A binder that covers a nonpolar side chain can gain by shielding it from water, but one that covers a charge must supply a partner or pay a penalty. The site considered here, on the prefoldin alpha subunit of Exobasidiomycetes, poses both problems at once, because its helices mix nonpolar, polar and charged residues. Every structure and every verdict on binding below comes from computation, and none is measured.

The target sequence is: MSGSGQIDVGDLTPQQLLDVRQQLTSELQHLTASYGQLKAAQLKFKSCLDSLEEMGSKAEGKESLIPLSASLYVPGKLRNTQKVIVDVGTGYYIEKDIPSAQKMYKEKISFVQKSLDELQATIVRKEDNMKVVRDVLTVKAAQAKQQQELQQREQTGAPSQTS

The starting design, a 93-residue minibinder, is: NDELLRELEDLLDQRRAEAEERAEEARRSRDDPESFARKLREAERAEDQFFDAKQIYYRFLDEDLSPEEREEFEREYEEAKRAFDDFLRAVNQ

Modelled complex:
């Protein structure tokens, strides 16, 4: 009857439905853990971005005394070309100026966000599948119980039957 | 807080494992419809607690929550932990 080539969940046995249910639960836990790991990495990138912004803010305007001669000093400000060392992967570290490091972390954050969105969509789809499997199992359990009750009435002398 | 995140991840795994064990008990009871139905309800309750823990975990990870909202979700986490402990005691009696 089905033209789709896909197995209808209602055609599965209770044993098969329990197997699907267990597989979905395992997949959901794995996907949830992956989501948490990616979120933790994104939070670390955001923390790095915040630190870079603070470093740039605090370093400018710091005052010190600059010698002009052995006995003459003037107040001045250190003008920092602030640079940081970042991990660019493969175990290599590269010196970058603050704006370039900020851009790198912003791009990493955005890339991870795309992965988080894809994981969430997959998780929602599997949760919906789980709800369907649970509903079908409940119906099949109720049907089996009703059939057992009918068989018990037949064995103990059914007072009235409709056939 | 990395320690709390690790605790939340452990809680999720424990609830997943409990849901799997309840489903396996239902599988062992499948030839007795009354026991099968009862064990399925136990498995469903364990799965609901797993789904609740997932929602708490997501909300705790949510950066958009205010500190006040995070404190509320942490209280919900402790409440969910107690409910799971109560569930385990009921099933093991």
């Amino acid at each position: 009857m089905s033209g789709s080539g896909q197995i209808d969940v209602g055609d599965l046995t209770p044993q098969q439905l329990l197997d699907v249910r267990q597989q979905l639960t395992s997949e959901l836990q794995h996907l949830t853990a992956s989501y948490g790991q990616l979120k933790a990495a994104q939070l670390k990138f955001k923390s790095c971005l915040d630190s870079l912004e603070e470093m740039g803010s605090k370093a400018e305007g710091k005052e010190s005394l600059i010698p002009l001669s052995a006995s003459l000093y003037v107040p001045g400000k250190l003008r920092n070309t602030q640079k940081v060392i970042v991990d660019v992967g493969t175990g290599y570290y590269i010196e970058k100026d603050i704006p370039s490091a900020q851009k790198m972390y912003k791009e990493k954050i955005s890339f991870v966000q795309k992965s988080l969105d894809e994981l969430q969509a997959t998780i929602v789809r599997k949760e919906d599948n789980m709800k369907v499997v649970r509903d079908v199992l409940t119906v099949k359990a109720a049907q089996a119980k009703q059939q057992q009750e009918l068989q018990q009435r037949e064995q103990t002398g059914a007072p009235s039957q409709t056939s | 807080n990395d320690e709390l995140l690790r605790e939340l991840e452990d809680l999720l795994d424990q609830r997943r494992a409990e849901a799997e064990e309840r489903a396996e008990e239902a599988r062992r009871s499948r030839d007795d419809p009354e026991s099968f139905a009862r064990k399925l309800r136990e498995a469903e309750r364990a799965e609901d607690q797993f789904f609740d823990a997932k929602q708490i975990y997501y909300r705790f990870l949510d950066e958009d929550l205010s500190p006040e909202e995070r404190e509320e979700f942490e209280r919900e986490y402790e409440e969910a932990k107690r409910a799971f402990d109560d569930f385990l005691r009921a099933v093991n009696q």

The binder meets the site mainly with its second helix, assisted by its first. All replacements are in the binder, and each mutant is compared with the parent sequence, meaning the best design up to that point.

The first mutant is E44Q/F51T/Y57I/E63D. In the second helix, E44 forms a salt bridge with target R134, F51 rests on target L28, and Y57 lies over target T32 and G36, while E63 reaches target L43 from a loop. The combination is expected to weaken binding greatly and is dropped. No reliable bound arrangement emerges. Losing a charge pair and two aromatic rings could be responsible, but their effects cannot be separated.

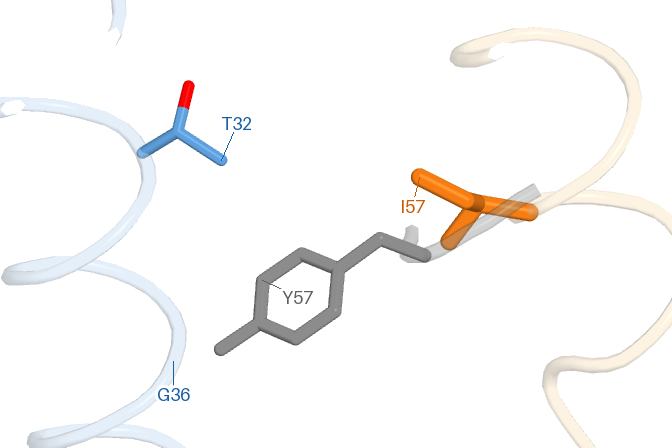
Y57I is overlaid on the parent's pose near target T32 and G36, with the old side chain gray, the new one orange and target residues blue. Here and below, any dashes link polar atoms that lie close in one sampled model; a bond that most other predictions lack is treated as absent in the text.

A19I enlarges a first-helix alanine that has no consistent contact with the target. Its predicted effect is a large reduction in binding, and the alanine stays. The complex can no longer be modelled with confidence. The contacts do not explain this, though a bulky, branched side chain might disturb the packing of the binder's own helices.

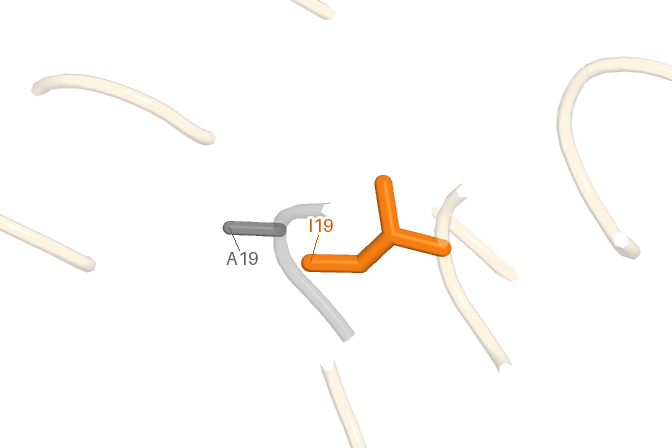
A19I is overlaid on the parent's pose, with no target residue near enough to draw.

Y58F removes the hydroxyl from a second-helix ring that lies against target T32 and Y35. Predicted affinity is improved, and this mutant becomes the parent sequence. F58 keeps both contacts and adds target I123. A hydroxyl is costly to bury without a hydrogen-bonding partner, so the plain ring probably settles more easily beside the isoleucine.

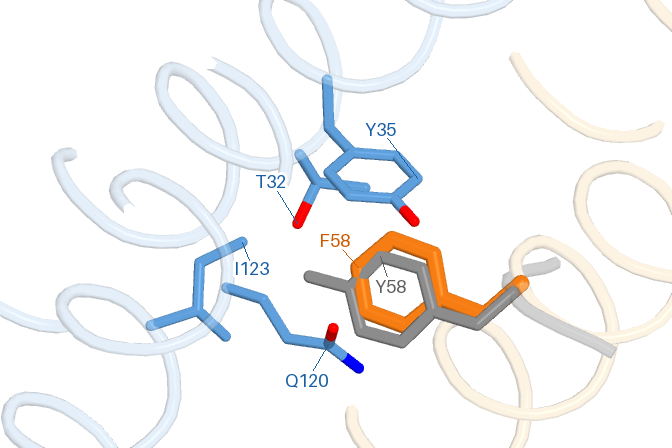
Y58F is shown with target T32, Y35, Q120 and I123.

D31Q alters the loop between the first two helices, where D31 makes no lasting contact with the target. The mutant is predicted to bind far worse and is set aside. It yields no dependable pose, and no lost contact accounts for that. Aspartate often stabilizes turns and the starts of helices by hydrogen bonding to the backbone, a job glutamine may do poorly here.

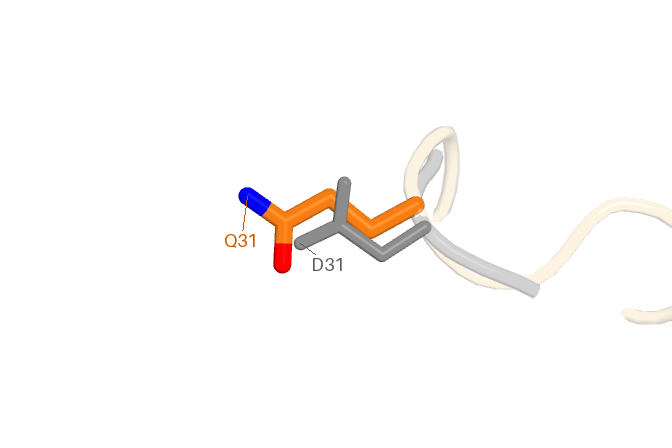
D31Q is shown, with no target residue close enough to include.

R16Q takes the charge from a first-helix residue that lies along target T25 and Q29. Once it is introduced, the modelled binder is neither tighter nor weaker, so the parent sequence stands. Q16 still touches Q29 but gives up T25. The arginine has no salt bridge with the target, which may be why a neutral polar side chain can stand in for it.

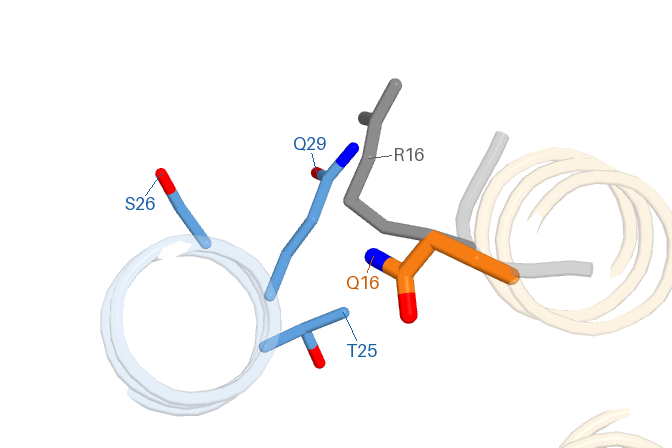
R16Q is shown with target T25, S26 and Q29.

F36T changes a ring near the start of the second helix that contacts target P14, L18 and A141. The replacement is expected to weaken binding severely, and F36 is retained. The mutant has no trustworthy placement on the target. Phenylalanine spans nonpolar residues from two distant stretches of the target's chain, and threonine is probably too short and too polar to do the same.

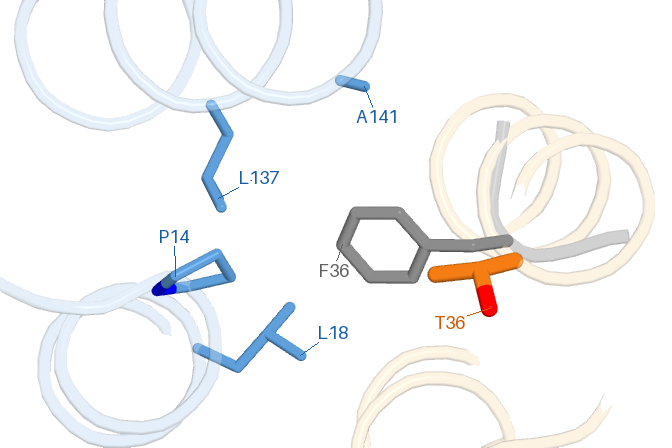
F36T is shown with target P14, L18, L137 and A141.

K54Y replaces a second-helix lysine that touches target T32 and pairs with target E127. What it does to predicted binding is reduce it sharply, so the lysine remains. The model settles on no convincing complex. Lysine offers a flexible carbon chain for packing and a positive tip for the glutamate, whereas tyrosine is stiffer, broader and uncharged. The missing charge pair is a likely cause, although bulk may contribute.

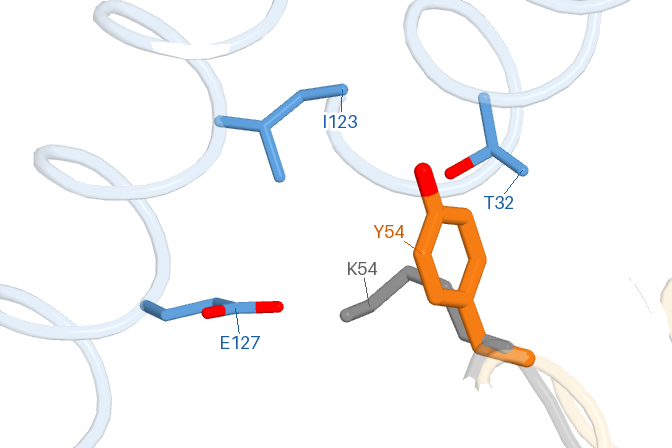
K54Y is overlaid on the parent's pose beside target T32, I123 and E127.

In A26V/L40F/E44R/F51Y, first-helix A26 has no regular target contact to lose. In the current parent, L40 meets target L137, E44 lies against target R134, and F51 covers target E127 and M130. Predicted affinity is badly compromised, and none of the four is kept. The binding geometry is uncertain. Placing an arginine opposite R134 suggests repulsion, but the three larger side chains elsewhere could also interfere.

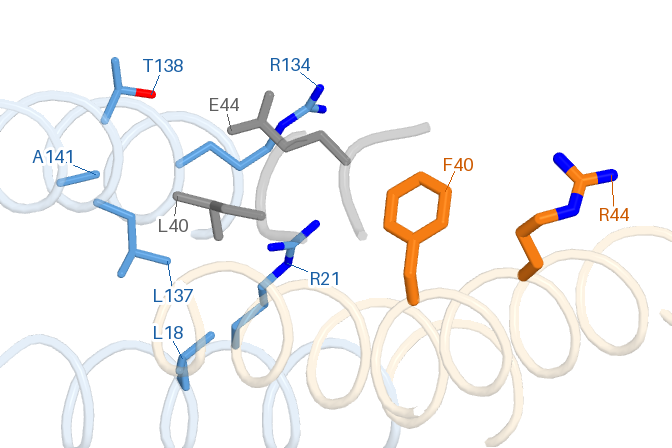
L40F and E44R are overlaid on the parent's pose among target L18, R21, R134, L137, T138 and A141.

L12W puts a large ring in the first helix, where leucine only grazes target Q29 and T32. The mutant is predicted to bind worse and is not carried forward. W12 does press against both residues, but binder R16 loses its contact with target T25. That loss is an unlikely explanation by itself, since R16Q gives up the same contact without apparent cost. A large hydrophobic ring may simply gain too little on this polar patch to justify the room it takes.

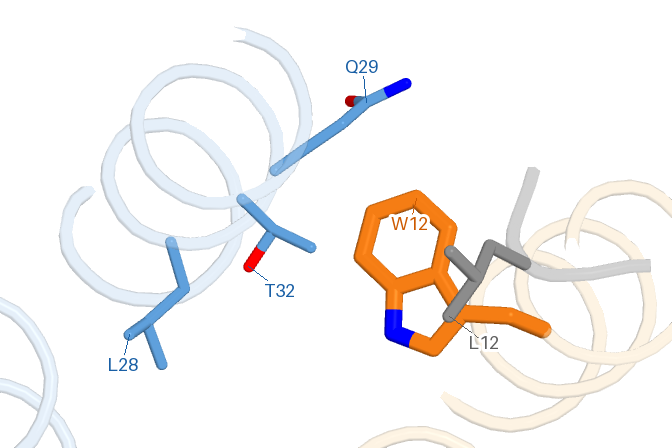
L12W is shown with target L28, Q29 and T32.

L40R introduces a charge where the second helix makes a leucine-to-leucine contact with target L137. With this replacement, the design is predicted to be a much weaker binder, and L40 stays. No credible pose is found. The arginine would probably have to shed water against a nonpolar surface, with the like charges of target R21 and R134 nearby.

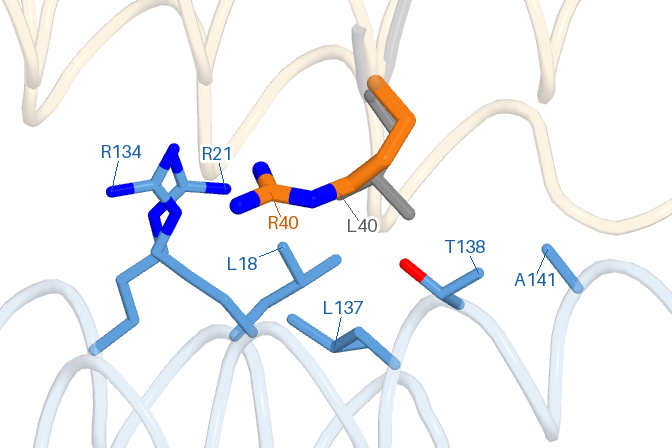
L40R is overlaid on the parent's pose among target L18, R21, R134, L137, T138 and A141.

D31N/D48N/K54E/F58Y changes the loop aspartate, which has no steady partner on the target, and three residues of the second helix. D48 pairs with target R134, K54 touches target T32 and pairs with E127, and F58 contacts target T32, Y35 and I123. The set is expected to weaken binding drastically and is discarded. Its pose is unresolved. It neutralizes one member of a salt bridge, reverses the charge in another and restores the hydroxyl at position 58, any of which could contribute, as could the loop change.

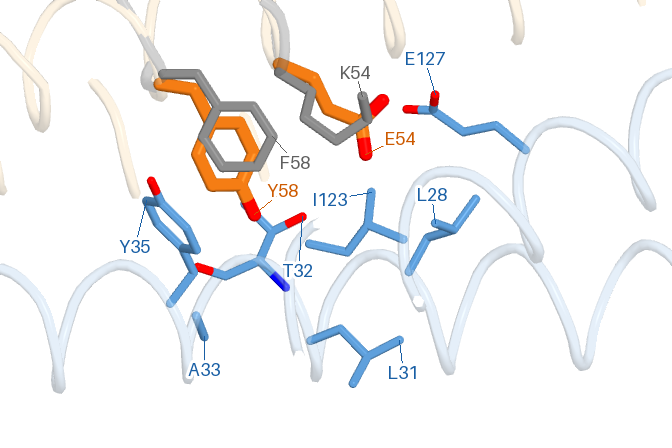
F58Y and K54E are overlaid on the parent's pose with target L28, L31, T32, A33, Y35, I123 and E127.

R16Y/E20F/F36P/K54Y involves both helices. R16 lies along target T25 and Q29, E20 touches target Q22, F36 covers target P14, L18 and A141, and K54 engages target T32 and E127. The computed effect is a steep reduction in binding, leaving the parent sequence in place. No bound structure can be assigned with confidence. K54Y is damaging even alone, and proline removes the ring at position 36 while possibly distorting the helix, so little can be inferred about positions 16 and 20.

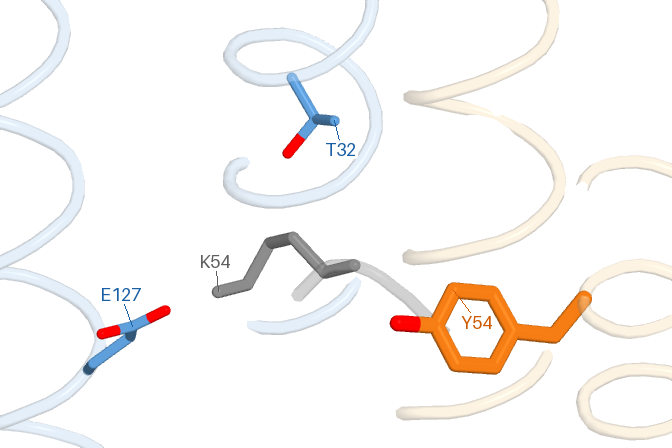
K54Y is overlaid on the parent's pose next to target T32 and E127.

In L12F/E44R/Y57H/F58E, the outgoing L12 brushes target Q29 and T32, and E44 rests against target R134. Y57 covers target T32 and G36, and F58 meets target T32, Y35 and I123. Predicted affinity is heavily compromised, and the mutant is dropped. The model gives no firm arrangement of the two chains. Arginine facing arginine and a carboxylate beside I123 are both plausible liabilities, although neither is tested alone.

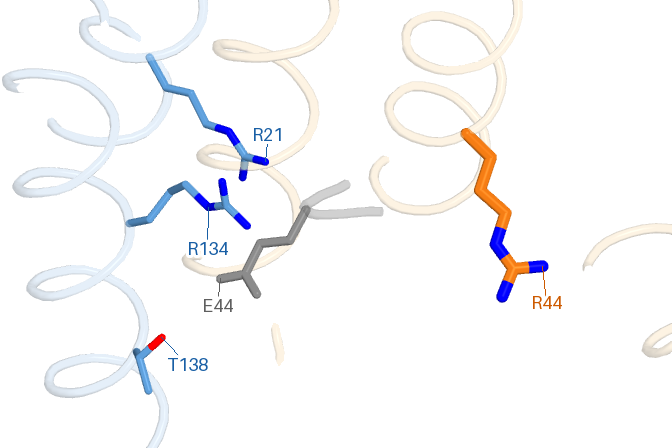
E44R is overlaid on the parent's pose near target R21, R134 and T138.

E44D shortens an acidic side chain by one methylene. In the parent sequence, E44 touches target R134 but no longer forms the salt bridge seen in the starting design. The mutant is predicted to bind better and becomes the new parent. D44 forms salt bridges with both target R21 and R134, while binder R16 loses target T25 and binder F50 loses target L28. The shorter chain apparently holds its carboxylate where both arginines can reach it, and this seems to outweigh the lost packing.

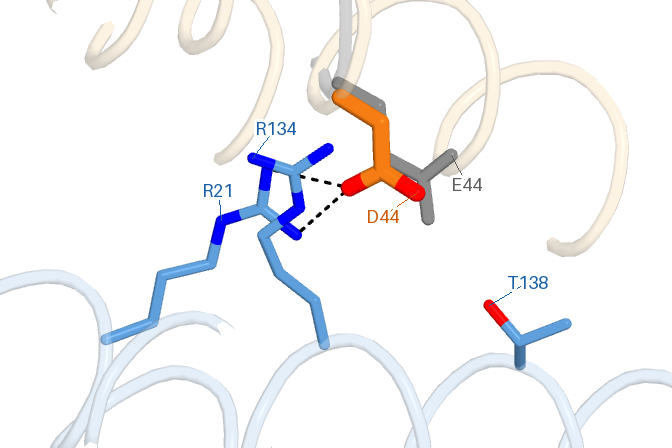
E44D is shown with target R21, R134 and T138.

R15A/A23I/R27K/E34D changes three first-helix residues and one near the start of the second helix. Binder R15 has no steady target contact, and A23 only skims target L18 and R21. R27 hydrogen bonds to target Q15, touches L18 and pairs with D19, while E34 pairs with target K145. Once these replacements are introduced, the design is predicted to be a tighter binder, and all four enter the parent sequence.

I23 now packs against target L18, R21 and Q22. K27 keeps L18 and the D19 salt bridge but moves its hydrogen bond to Q22, D34 keeps K145, and A15 remains out of contact. Elsewhere, binder F50 regains target L28 and binder D62 pairs with target K39, while binder A43 loses a backbone hydrogen bond to target R21 and K54 leaves target T32. Fuller packing with the charge pairs preserved is a reasonable explanation, but no single replacement can be credited.

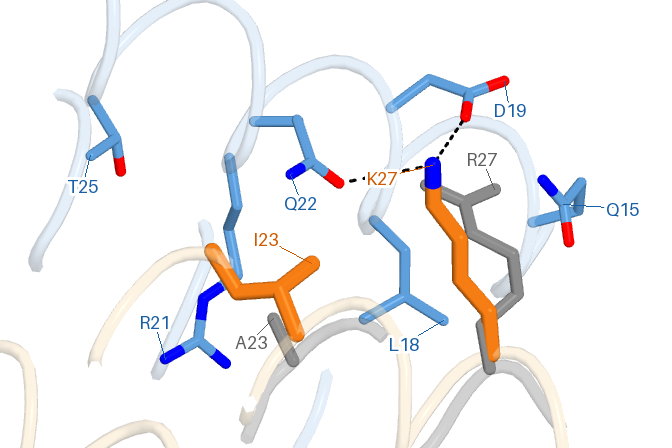
R27K and A23I are shown with target Q15, L18, D19, R21, Q22 and T25.

I23V/S35R/A43L/F51A redistributes bulk along the helices. I23 contacts target L18, R21 and Q22, binder S35 has no consistent partner, A43 barely reaches target R21, and F51 spans target L28, E127 and M130. The combination is expected to leave binding about as it is, and the parent sequence is kept. V23 loses R21, which L43 now covers, and neither R35 nor A51 holds a target contact. Among other shifts, binder F36 gains target L137 and binder K27 loses its hydrogen bond to Q22. Gains may offset losses, but at least in this setting the ring at position 51 appears dispensable.

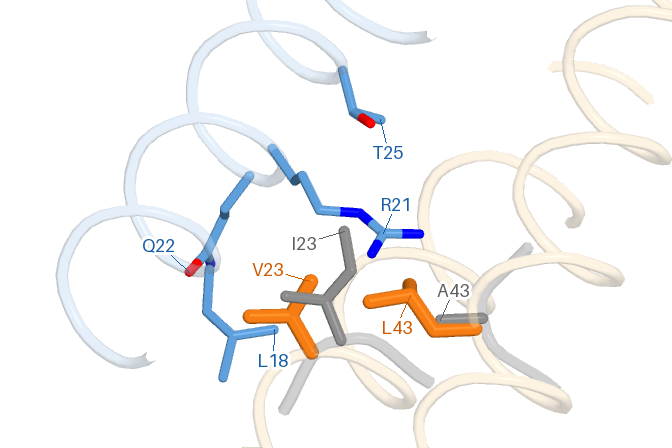
I23V and A43L are shown with target L18, R21, Q22 and T25.

I23Y places an aromatic ring where isoleucine meets target L18, R21 and Q22. What it does to predicted binding is essentially nothing, so I23 stays. Y23 preserves all three contacts and hydrogen bonds to target T25. Binder A26, F50 and K54 also gain contacts with target L18, T25 and T32, respectively. The added contacts bring no clear benefit, perhaps because the new hydrogen bond merely replaces one made with water.

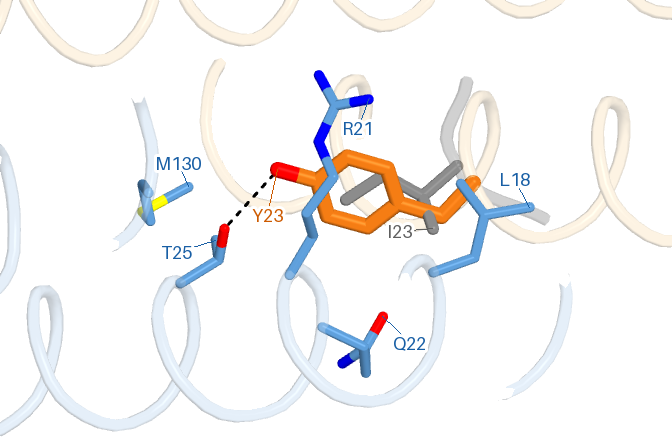
I23Y is shown with target L18, R21, Q22, T25 and M130.

The best design overall is R15A/A23I/R27K/E34D/E44D/Y58F, which has a confidently modelled interface and is predicted to bind far better than the starting design.

Its sequence is: NDELLRELEDLLDQARAEAEERIEEAKRSRDDPDSFARKLREADRAEDQFFDAKQIYFRFLDEDLSPEEREEFEREYEEAKRAFDDFLRAVNQ

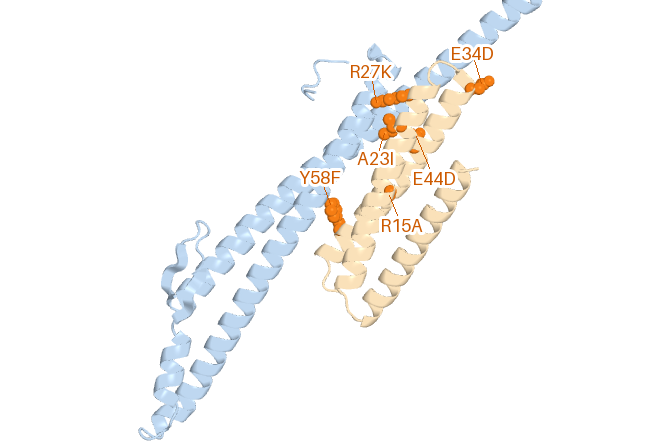
The whole final complex is shown with the target pale blue, the binder pale orange, and side chains that differ from the start as orange spheres.

The predictions favor a binder whose second helix alternates nonpolar packing with matched charges. Position 36 suits a large hydrophobic ring over target P14, L18 and A141, and position 40 a leucine against target L137. Position 58 favors phenylalanine over tyrosine beside target T32, Y35 and I123. Target R21 and R134 call for acids, with aspartate preferred to glutamate at binder position 44 and further salt bridges from E47 and D48. Target E127 is well served by lysine at position 54.

Binder K27, D34 and D62 add pairs with target D19, K145 and K39, and I23 adds packing near target L18, although their individual worth is not established. Positions 16, 23 and 51 appear to allow some variation. The predictions argue against a small polar residue at position 36, a positive charge near the target's arginines, tyrosine at 54 and tryptophan at 12. They also favor keeping binder A19 and D31, which seem to matter without steadily touching the target.